The target is a TRCF domain-containing protein from Enterobacteriaceae.

Target sequence: DELNDLRTELVDRFGTLPDAGRFLLASATIRLEAEKLGIKRIEAHEQGGFIEFGEKHKVSPNFLISLLQNQPKTFRLDGPVRLKFVHDLSERVTRIEFIKQLLRDCADNLLEA

Starting nanobody, numbered sequentially along the chain: QVQLVESGGGLVQPGGSLRLSCAASGIPINIFDVGWYRQAPGKQRELVARSDIGGNTDYADSVKGRFTISRDNDKSTVYLQMNSLKPEDTAVYYCNIAFRLGGAEGTEESWGQGTQVTVSS

Predicted structure:
């Protein structure tokens, strides 16, 4: 809610946000979504990155299994807590969009409460 | 759902050997921890052997040095080599595969129907 209010105010005052402002809001959104899902850490670089899951993360294991089995060139396990991804993320916008979409897919596939 | 089918059980004399197999029909098992459990009549199911995706193995003390877990990811099959069998090893043996990422709450398991191993004279 706080981020949505800030975004709305900035658009109303300045029209479109500059690229730097858009990246700041996208980064804050990513951190909030990751925290809700129980994700401890996300790292991304030009060729990929990883998501590090916390002990009480909320993402469905069946969804994670489907990623690993259906997209094995893109997703791999890296030890007991990390989901490694491999993708051309050399463009900063692509990197942010990839992470946002991955988190959205995770949020659409929560562990049953 | 993953189907696991055990085979290789049977009747064997003390000191003998058996090799159990567990076929995970149609799915890769490279992302799963694998294991063998056993249950004797009137007793709780107990861990016999486990192998994680990193290749680390864990064995019940009663079977160390006699049993060996292995897997063939290309054939989606888990094995248990059982040597120097004792009457105490008599039980139904169950195959298990488990997906673990993060803590225990993100775990998904599948079990086989079991195969009987009987060790007697």
């Amino acid at each position: 809610d706080e981020l949505n209010d800030l975004r709305t105010e900035l658009v109303d005052r300045f029209g479109t946000l500059p690229d730097a402002g858009r990246f700041l809001l996208a980064s804050a959104t990513i951190r909030l979504e990751a925290e809700k899902l129980g994700i401890k850490r996300i790292e991304a670089h030009e060729q990929g990155g990883f998501i590090e899951f916390g002990e009480k993360h909320k993402v469905s294991p069946n969804f994670l299994i489907s990623l690993l089995q259906n997209q094995p060139k893109t997703f791999r396990l890296d030890g007991p807590v990390r989901l490694k991804f491999v993708h051309d993320l050399s463009e900063r916008v692509t990197r942010i969009e990839f992470i946002k979409q991955l988190l959205r897919d995770c949020a659409d596939n929560l562990l049953e409460a | 759902q993953v189907q696991l089918v055990e085979s290789g059980g049977g009747l064997v004399q003390p000191g003998g050997s058996l090799r159990l197999s567990c076929a995970a029909s149609g799915i890769p098992i490279n992302i799963f921890d694998v294991g063998w459990y056993r249950q004797a009549p009137g007793k709780q199911r107990e861990l016999v052997a486990r192998s994680d995706i990193g290749g680390n193995t864990d064995y019940a003390d009663s079977v160390k040095g006699r049993f060996t877990i292995s897997r063939d990811n290309d054939k989606s099959t888990v094995y248990l080599q059982m040597n120097s069998l004792k009457p105490e090893d008599t039980a139904v043996y169950y195959c298990n595969i488990a997906f673990r990422l993060g803590g225990a709450e993100g775990t998904e398991e599948s079990w086989g129907q079991g195969t009987q191993v009987t060790v007697s004279s």

All structures and effects on binding described here come from computational prediction, not from laboratory measurement.

Trial 1 applies Phe32Leu/Gly102Ser to the starting nanobody, the initial template, and the variant scores far below it. In the template, Phe32 of CDR1 rests against target Ile65, and Gly102 of CDR3 forms a backbone-to-backbone hydrogen bond with target Pro80. The variant has no reliably modelled binding mode. Leucine may reach Ile65 poorly, or serine may crowd the loop, but the two effects cannot be separated here.

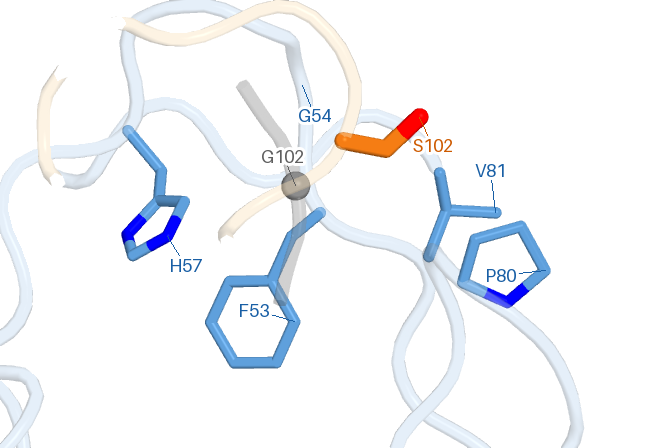
Gly102Ser laid onto the template's pose near target Phe53, His57 and Pro80, with the old side chain gray, the new one orange and target residues blue. Each close-up shows one of several predicted models, with close polar atoms joined by dashes; the text follows the consensus of the predictions, so the two can differ.

Trial 2, Phe32Met, is level with the template in the prediction. Methionine lies against target Ile65 as phenylalanine does, which suggests that a long, flexible nonpolar side chain can stand in for the ring. With no gain, Phe32 stays.

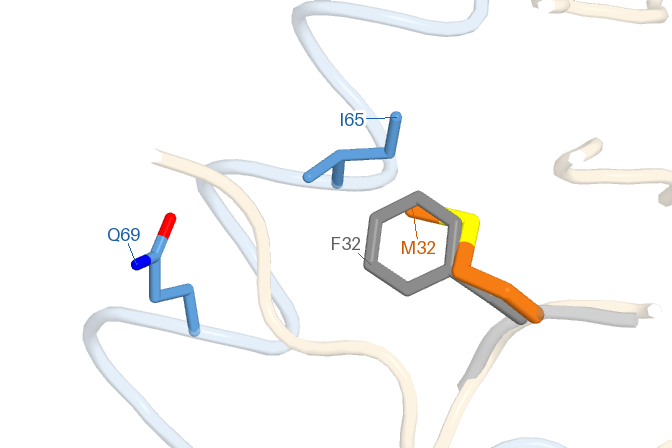
Phe32Met beside target Ile65 and Gln69.

In trial 3, Ile31Ala/Phe99Leu is a far poorer predicted binder. The template's Ile31 (CDR1) covers target Ile65, Leu68 and Leu77, and its Phe99 (CDR3) meets these same residues along with Pro61 and Leu64. Both mutations take nonpolar bulk from this largely helical patch, a plausible reason why the variant cannot be placed with confidence.

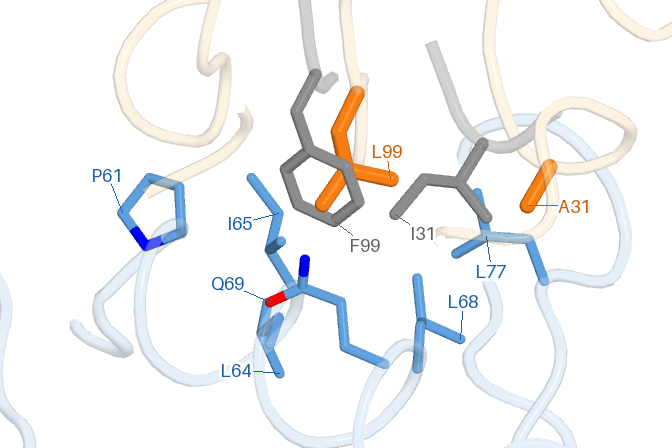
Ile31Ala/Phe99Leu with target Pro61, Leu64, Ile65, Leu68, Gln69 and Leu77.

Trial 4 tests Gly102Pro, which is expected to reduce affinity sharply. No dependable pose remains. Proline lacks an amide hydrogen and restricts the backbone, so it may be unable to reproduce the binder glycine's hydrogen bond with target Pro80, or the loop shape around it.

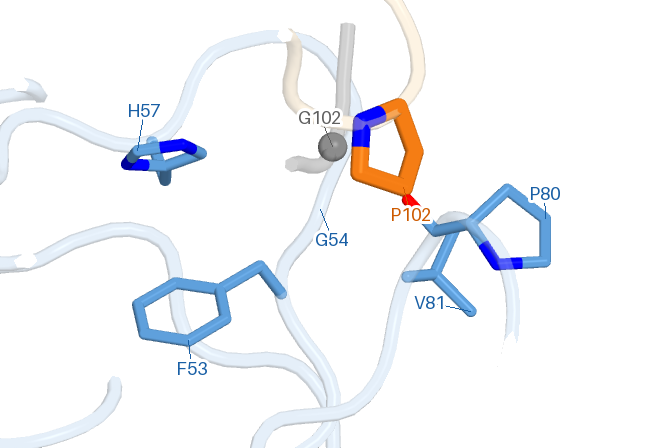
Gly102Pro superimposed on the template's pose, near target His57, Pro80 and Val81.

Leu101Ala, in trial 5, comes out far behind in the prediction. The binder's Leu101 (CDR3) nestles among target Phe53, Leu77, Val81 and Arg82, while its backbone hydrogen-bonds to target His57. Alanine could in principle keep that bond, yet the modelled complex becomes uncertain. The inference is that the side chain must fill this mostly nonpolar site to anchor the loop.

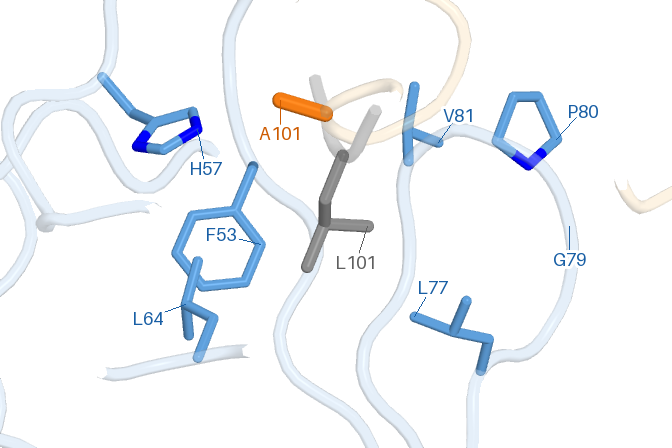
Leu101Ala laid onto the template's pose among target Phe53, His57, Leu77 and Val81.

Trial 6 introduces Phe99Trp and is greatly inferior by the score. The contacts of the binder's Phe99 with target Pro61, Leu64, Ile65, Leu68 and Leu77 give way to an unresolved arrangement. Tryptophan is also aromatic, so its larger size or polar ring nitrogen may be what suits the patch poorly.

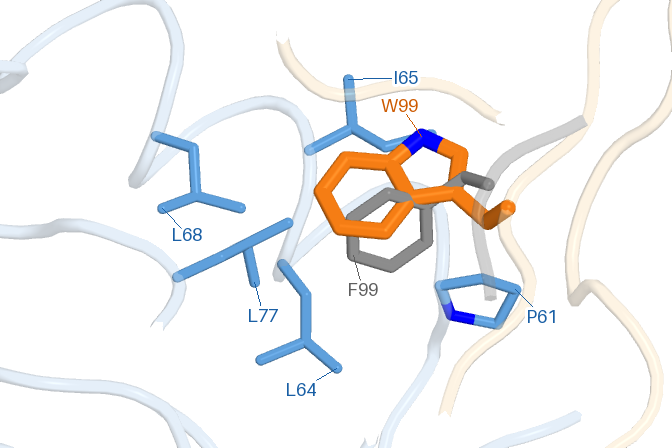
Phe99Trp overlaid on the template's pose, with target Pro61, Leu64, Ile65, Leu68 and Leu77.

For trial 7, Phe32Tyr/Gly102Pro scores far below the template. Neither the binder's contact with target Ile65 nor its backbone bond to target Pro80 can be assessed, as there is no trustworthy pose. Gly102Pro has a similar effect alone, so this says little about tyrosine at position 32.

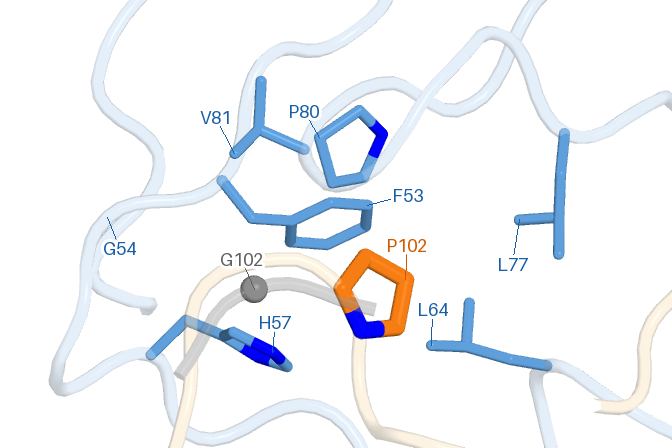
Gly102Pro with target Phe53, Gly54, His57, Pro80 and Val81.

Trial 8, Phe99Gly, is expected to cause a large loss of affinity. Glycine removes the whole side chain that lay between target Leu77 and the helix bearing Leu64 and Leu68, and the prediction settles on no convincing complex. Lost nonpolar burial is a likely cause, perhaps together with a floppier CDR3.

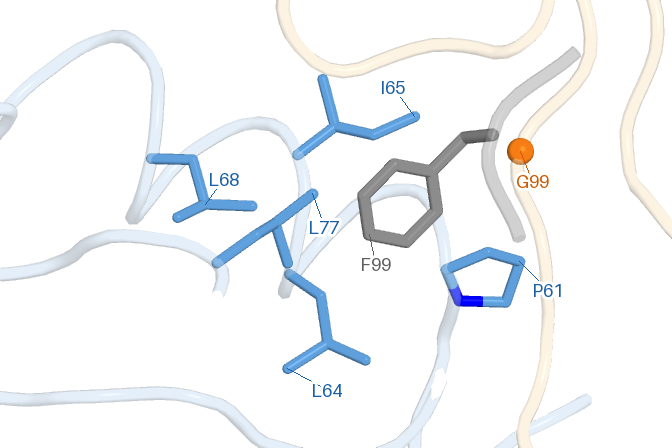
Phe99Gly placed on the template's pose, facing target Pro61, Leu64, Ile65, Leu68 and Leu77.

Trial 9 combines Ala104Pro/Glu108Tyr in CDR3 and is superior by the score. Binder residue 104 only grazes target Glu55, before and after. Tyr108 lies against target Pro61 and Ile65 as the glutamate did, but offers these nonpolar residues an aromatic face in place of a charged side chain. That seems a better match, although proline could also help by stiffening the loop. Both mutations enter the template.

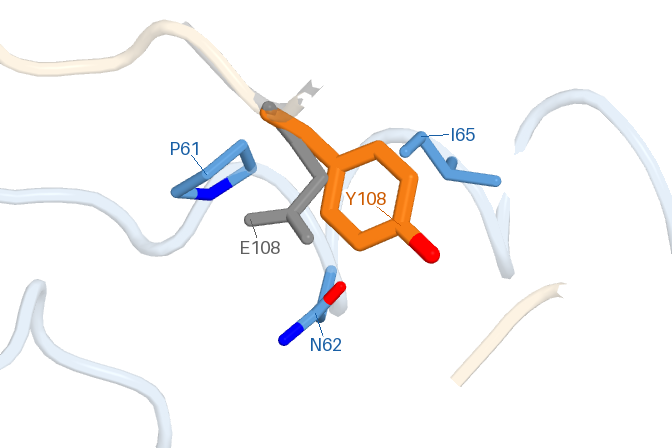
Glu108Tyr next to target Pro61, Asn62 and Ile65.

In trial 10, Leu101Ile/Pro104Ala is a poorer predicted binder than the new template. Ile101 keeps the backbone bond to target His57 and the contacts with Phe53, Val81 and Arg82, but trades target Leu77 for Leu83. Binder residue 104 remains marginal to target Glu55. Isoleucine branches closer to the backbone and may fit the site less well, though removing the proline could also contribute.

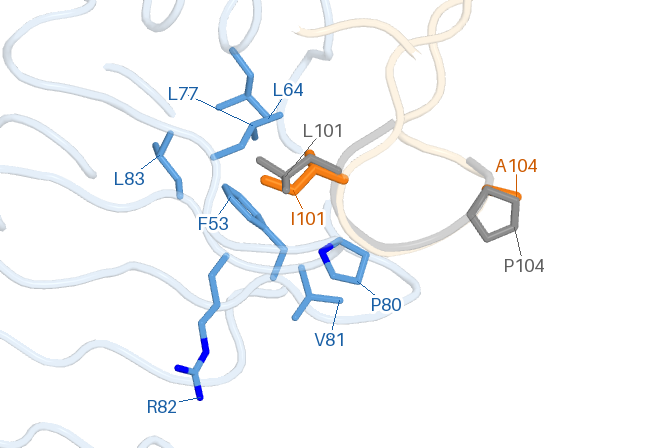
Leu101Ile/Pro104Ala, with target Phe53, Leu77, Val81, Arg82 and Leu83 drawn.

Phe99Tyr, trial 11, falls far behind the template in the prediction. Adding only a hydroxyl to the binder's ring leaves the pose in doubt. Among target Pro61, Leu64, Ile65, Leu68 and Leu77, that group may lack both room and a hydrogen-bond partner. Together with the glycine and tryptophan results, this points to a site selective for size and nonpolar character.

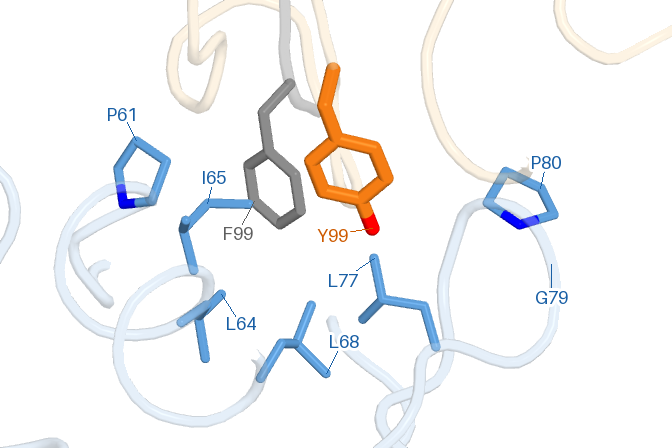
Phe99Tyr amid target Pro61, Leu64, Ile65, Leu68, Leu77, Gly79 and Pro80.

Trial 12 makes Pro28Lys in CDR1, which is expected to enhance affinity. The binder's proline both leans on target Gln69 and hydrogen-bonds to it through the backbone, whereas lysine keeps only the bond. No new contact or salt bridge accounts for the gain, though releasing the proline's constraint might let the loop settle more favorably. Lys28 is carried into the template.

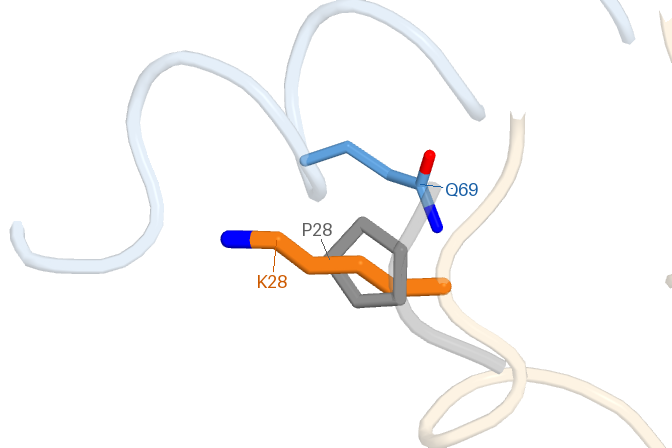
Pro28Lys beside target Gln69.

Trial 13 tests Phe32Leu alone, and it scores below the template. Leu32 no longer holds a consistent contact with target Ile65, and the neighboring binder Ile31 loses a contact it has in this template with target Gln69. Since methionine was tolerated, reach seems to matter more than aromaticity here, and the shorter, branched leucine may fall short.

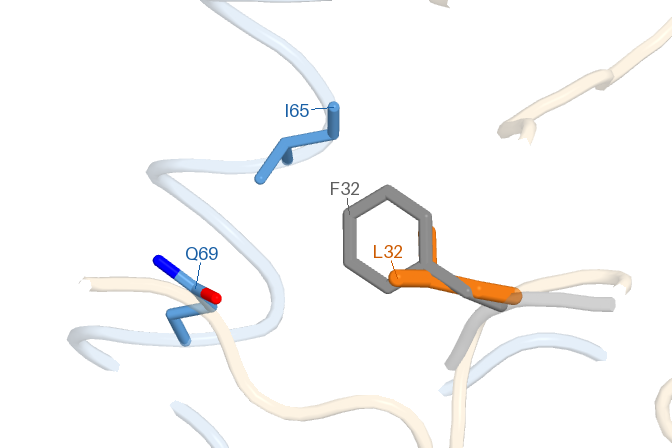
Phe32Leu near target Ile65 and Gln69.

With Arg100Thr/Pro104Val in trial 14, predicted affinity is essentially unchanged. Old and new side chains alike only brush the target, binder residue 100 at Pro80 and residue 104 at Glu55. Both CDR3 positions appear peripheral, which hints, without isolating it, that Tyr108 supplied the gain in trial 9. The template keeps Arg100 and Pro104.

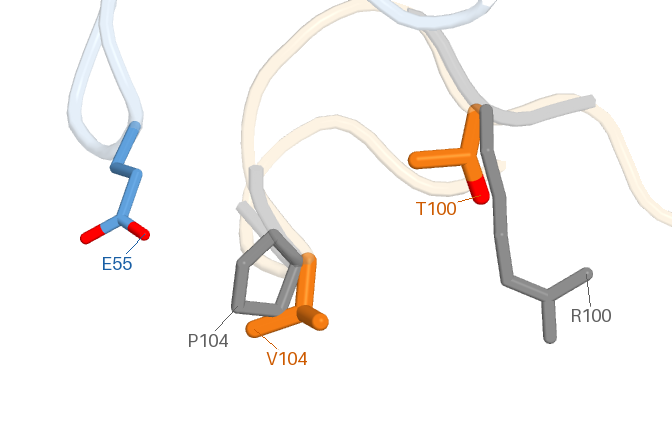
Arg100Thr/Pro104Val with target Glu55.

Trial 15, Ile31Asn/Gly103Ala, is inferior by the score. The template's Ile31 now meets target Ile65, Leu68 and Gln69; asparagine keeps Leu68, gives up the others and touches Leu77. In CDR3, Gly103 skims target Gly54, Glu55 and His57, while alanine skims only Glu55. A polar amide among leucines is a plausible cost, but so is reduced backbone freedom at binder position 103.

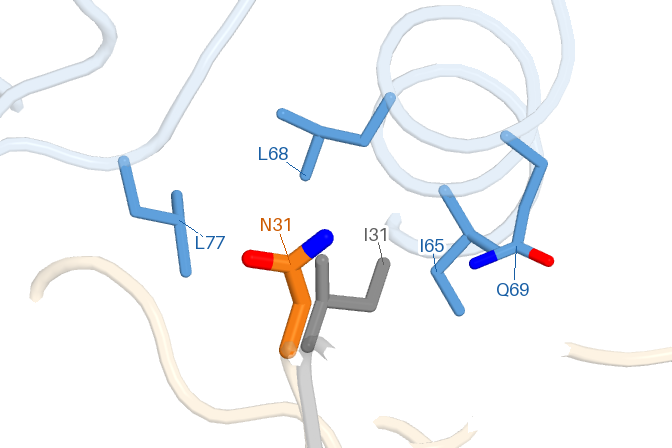
Ile31Asn with target Ile65, Leu68, Gln69 and Leu77.

In trial 16, Leu101Tyr/Tyr108Phe comes out far behind in the prediction. Tyr101 keeps the bond to target His57, adds hydrogen bonds to the target backbone at Gly79 and Arg82, and reaches Pro80, but loses the contact that leucine makes with target Leu64 in this template. Phe108 stays on target Pro61 and Ile65 without the contact that Tyr108 now has with Asn62, and binder Ile31 leaves target Gln69. The new bonds may not repay the cost of burying a hydroxyl, though either mutation could be responsible.

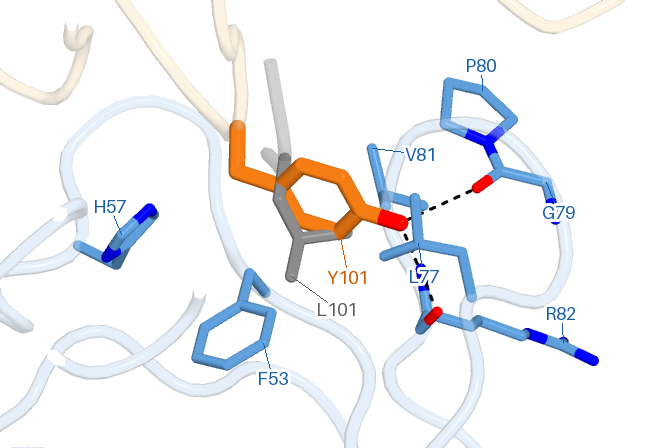
Leu101Tyr among target Phe53, His57, Leu77, Gly79, Pro80, Val81 and Arg82.

Trial 17, Leu101Phe, scores about even with the template. Phenylalanine preserves all of leucine's contacts, including target Leu64 and the His57 bond, and extends to target Pro80 and Leu83, while binder Ile31 again loses target Gln69. The site evidently accepts a ring, so the drop in trial 16 more likely reflects the hydroxyl added at binder position 101 or the one removed at 108. The wider contact brings no net gain, and Leu101 stays.

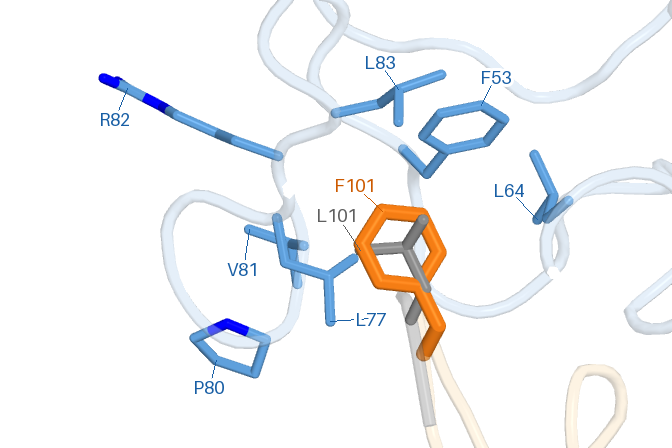
Leu101Phe among target Phe53, Leu64, Leu77, Pro80, Val81, Arg82 and Leu83.

The best design overall is the template from trial 12, carrying Pro28Lys/Ala104Pro/Glu108Tyr. It is a far better predicted binder than the starting nanobody, and its modelled interface has moderate confidence.

Final sequence: QVQLVESGGGLVQPGGSLRLSCAASGIKINIFDVGWYRQAPGKQRELVARSDIGGNTDYADSVKGRFTISRDNDKSTVYLQMNSLKPEDTAVYYCNIAFRLGGPEGTYESWGQGTQVTVSS

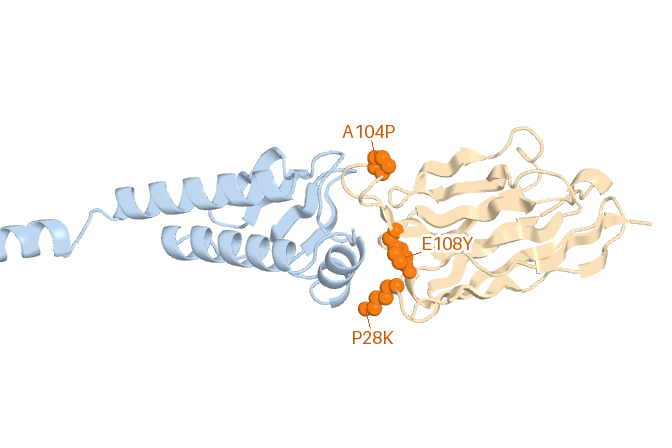
The whole final complex, target pale blue and binder pale orange, with side chains that differ from the start as orange spheres.

The predictions favor a binder that covers two adjoining, mostly nonpolar sites on this target. At the patch formed by target Pro61, Leu64, Ile65, Leu68 and Leu77, they favor phenylalanine at binder position 99, where glycine, tryptophan and tyrosine all fare much worse. Around it, they favor isoleucine at 31, phenylalanine or methionine at 32, and tyrosine at 108, although the evidence for 31 and 108 comes from paired mutations. At the site around target Phe53, Leu77, Val81 and Arg82, they favor leucine or phenylalanine at binder position 101.

Backbone hydrogen bonds complete the modelled interface: binder Leu101 to target His57, Gly102 to target Pro80, and residue 28 to target Gln69. Glycine is preferred at 102 and lysine over proline at 28, while positions 100 and 104 appear tolerant. The predictions argue against changing Phe99, shrinking residue 101 to alanine, and placing leucine at 32 or proline at 102. Less firmly, they discourage polar groups at 31 and 101, and added contacts or hydrogen bonds alone do not ensure higher predicted affinity.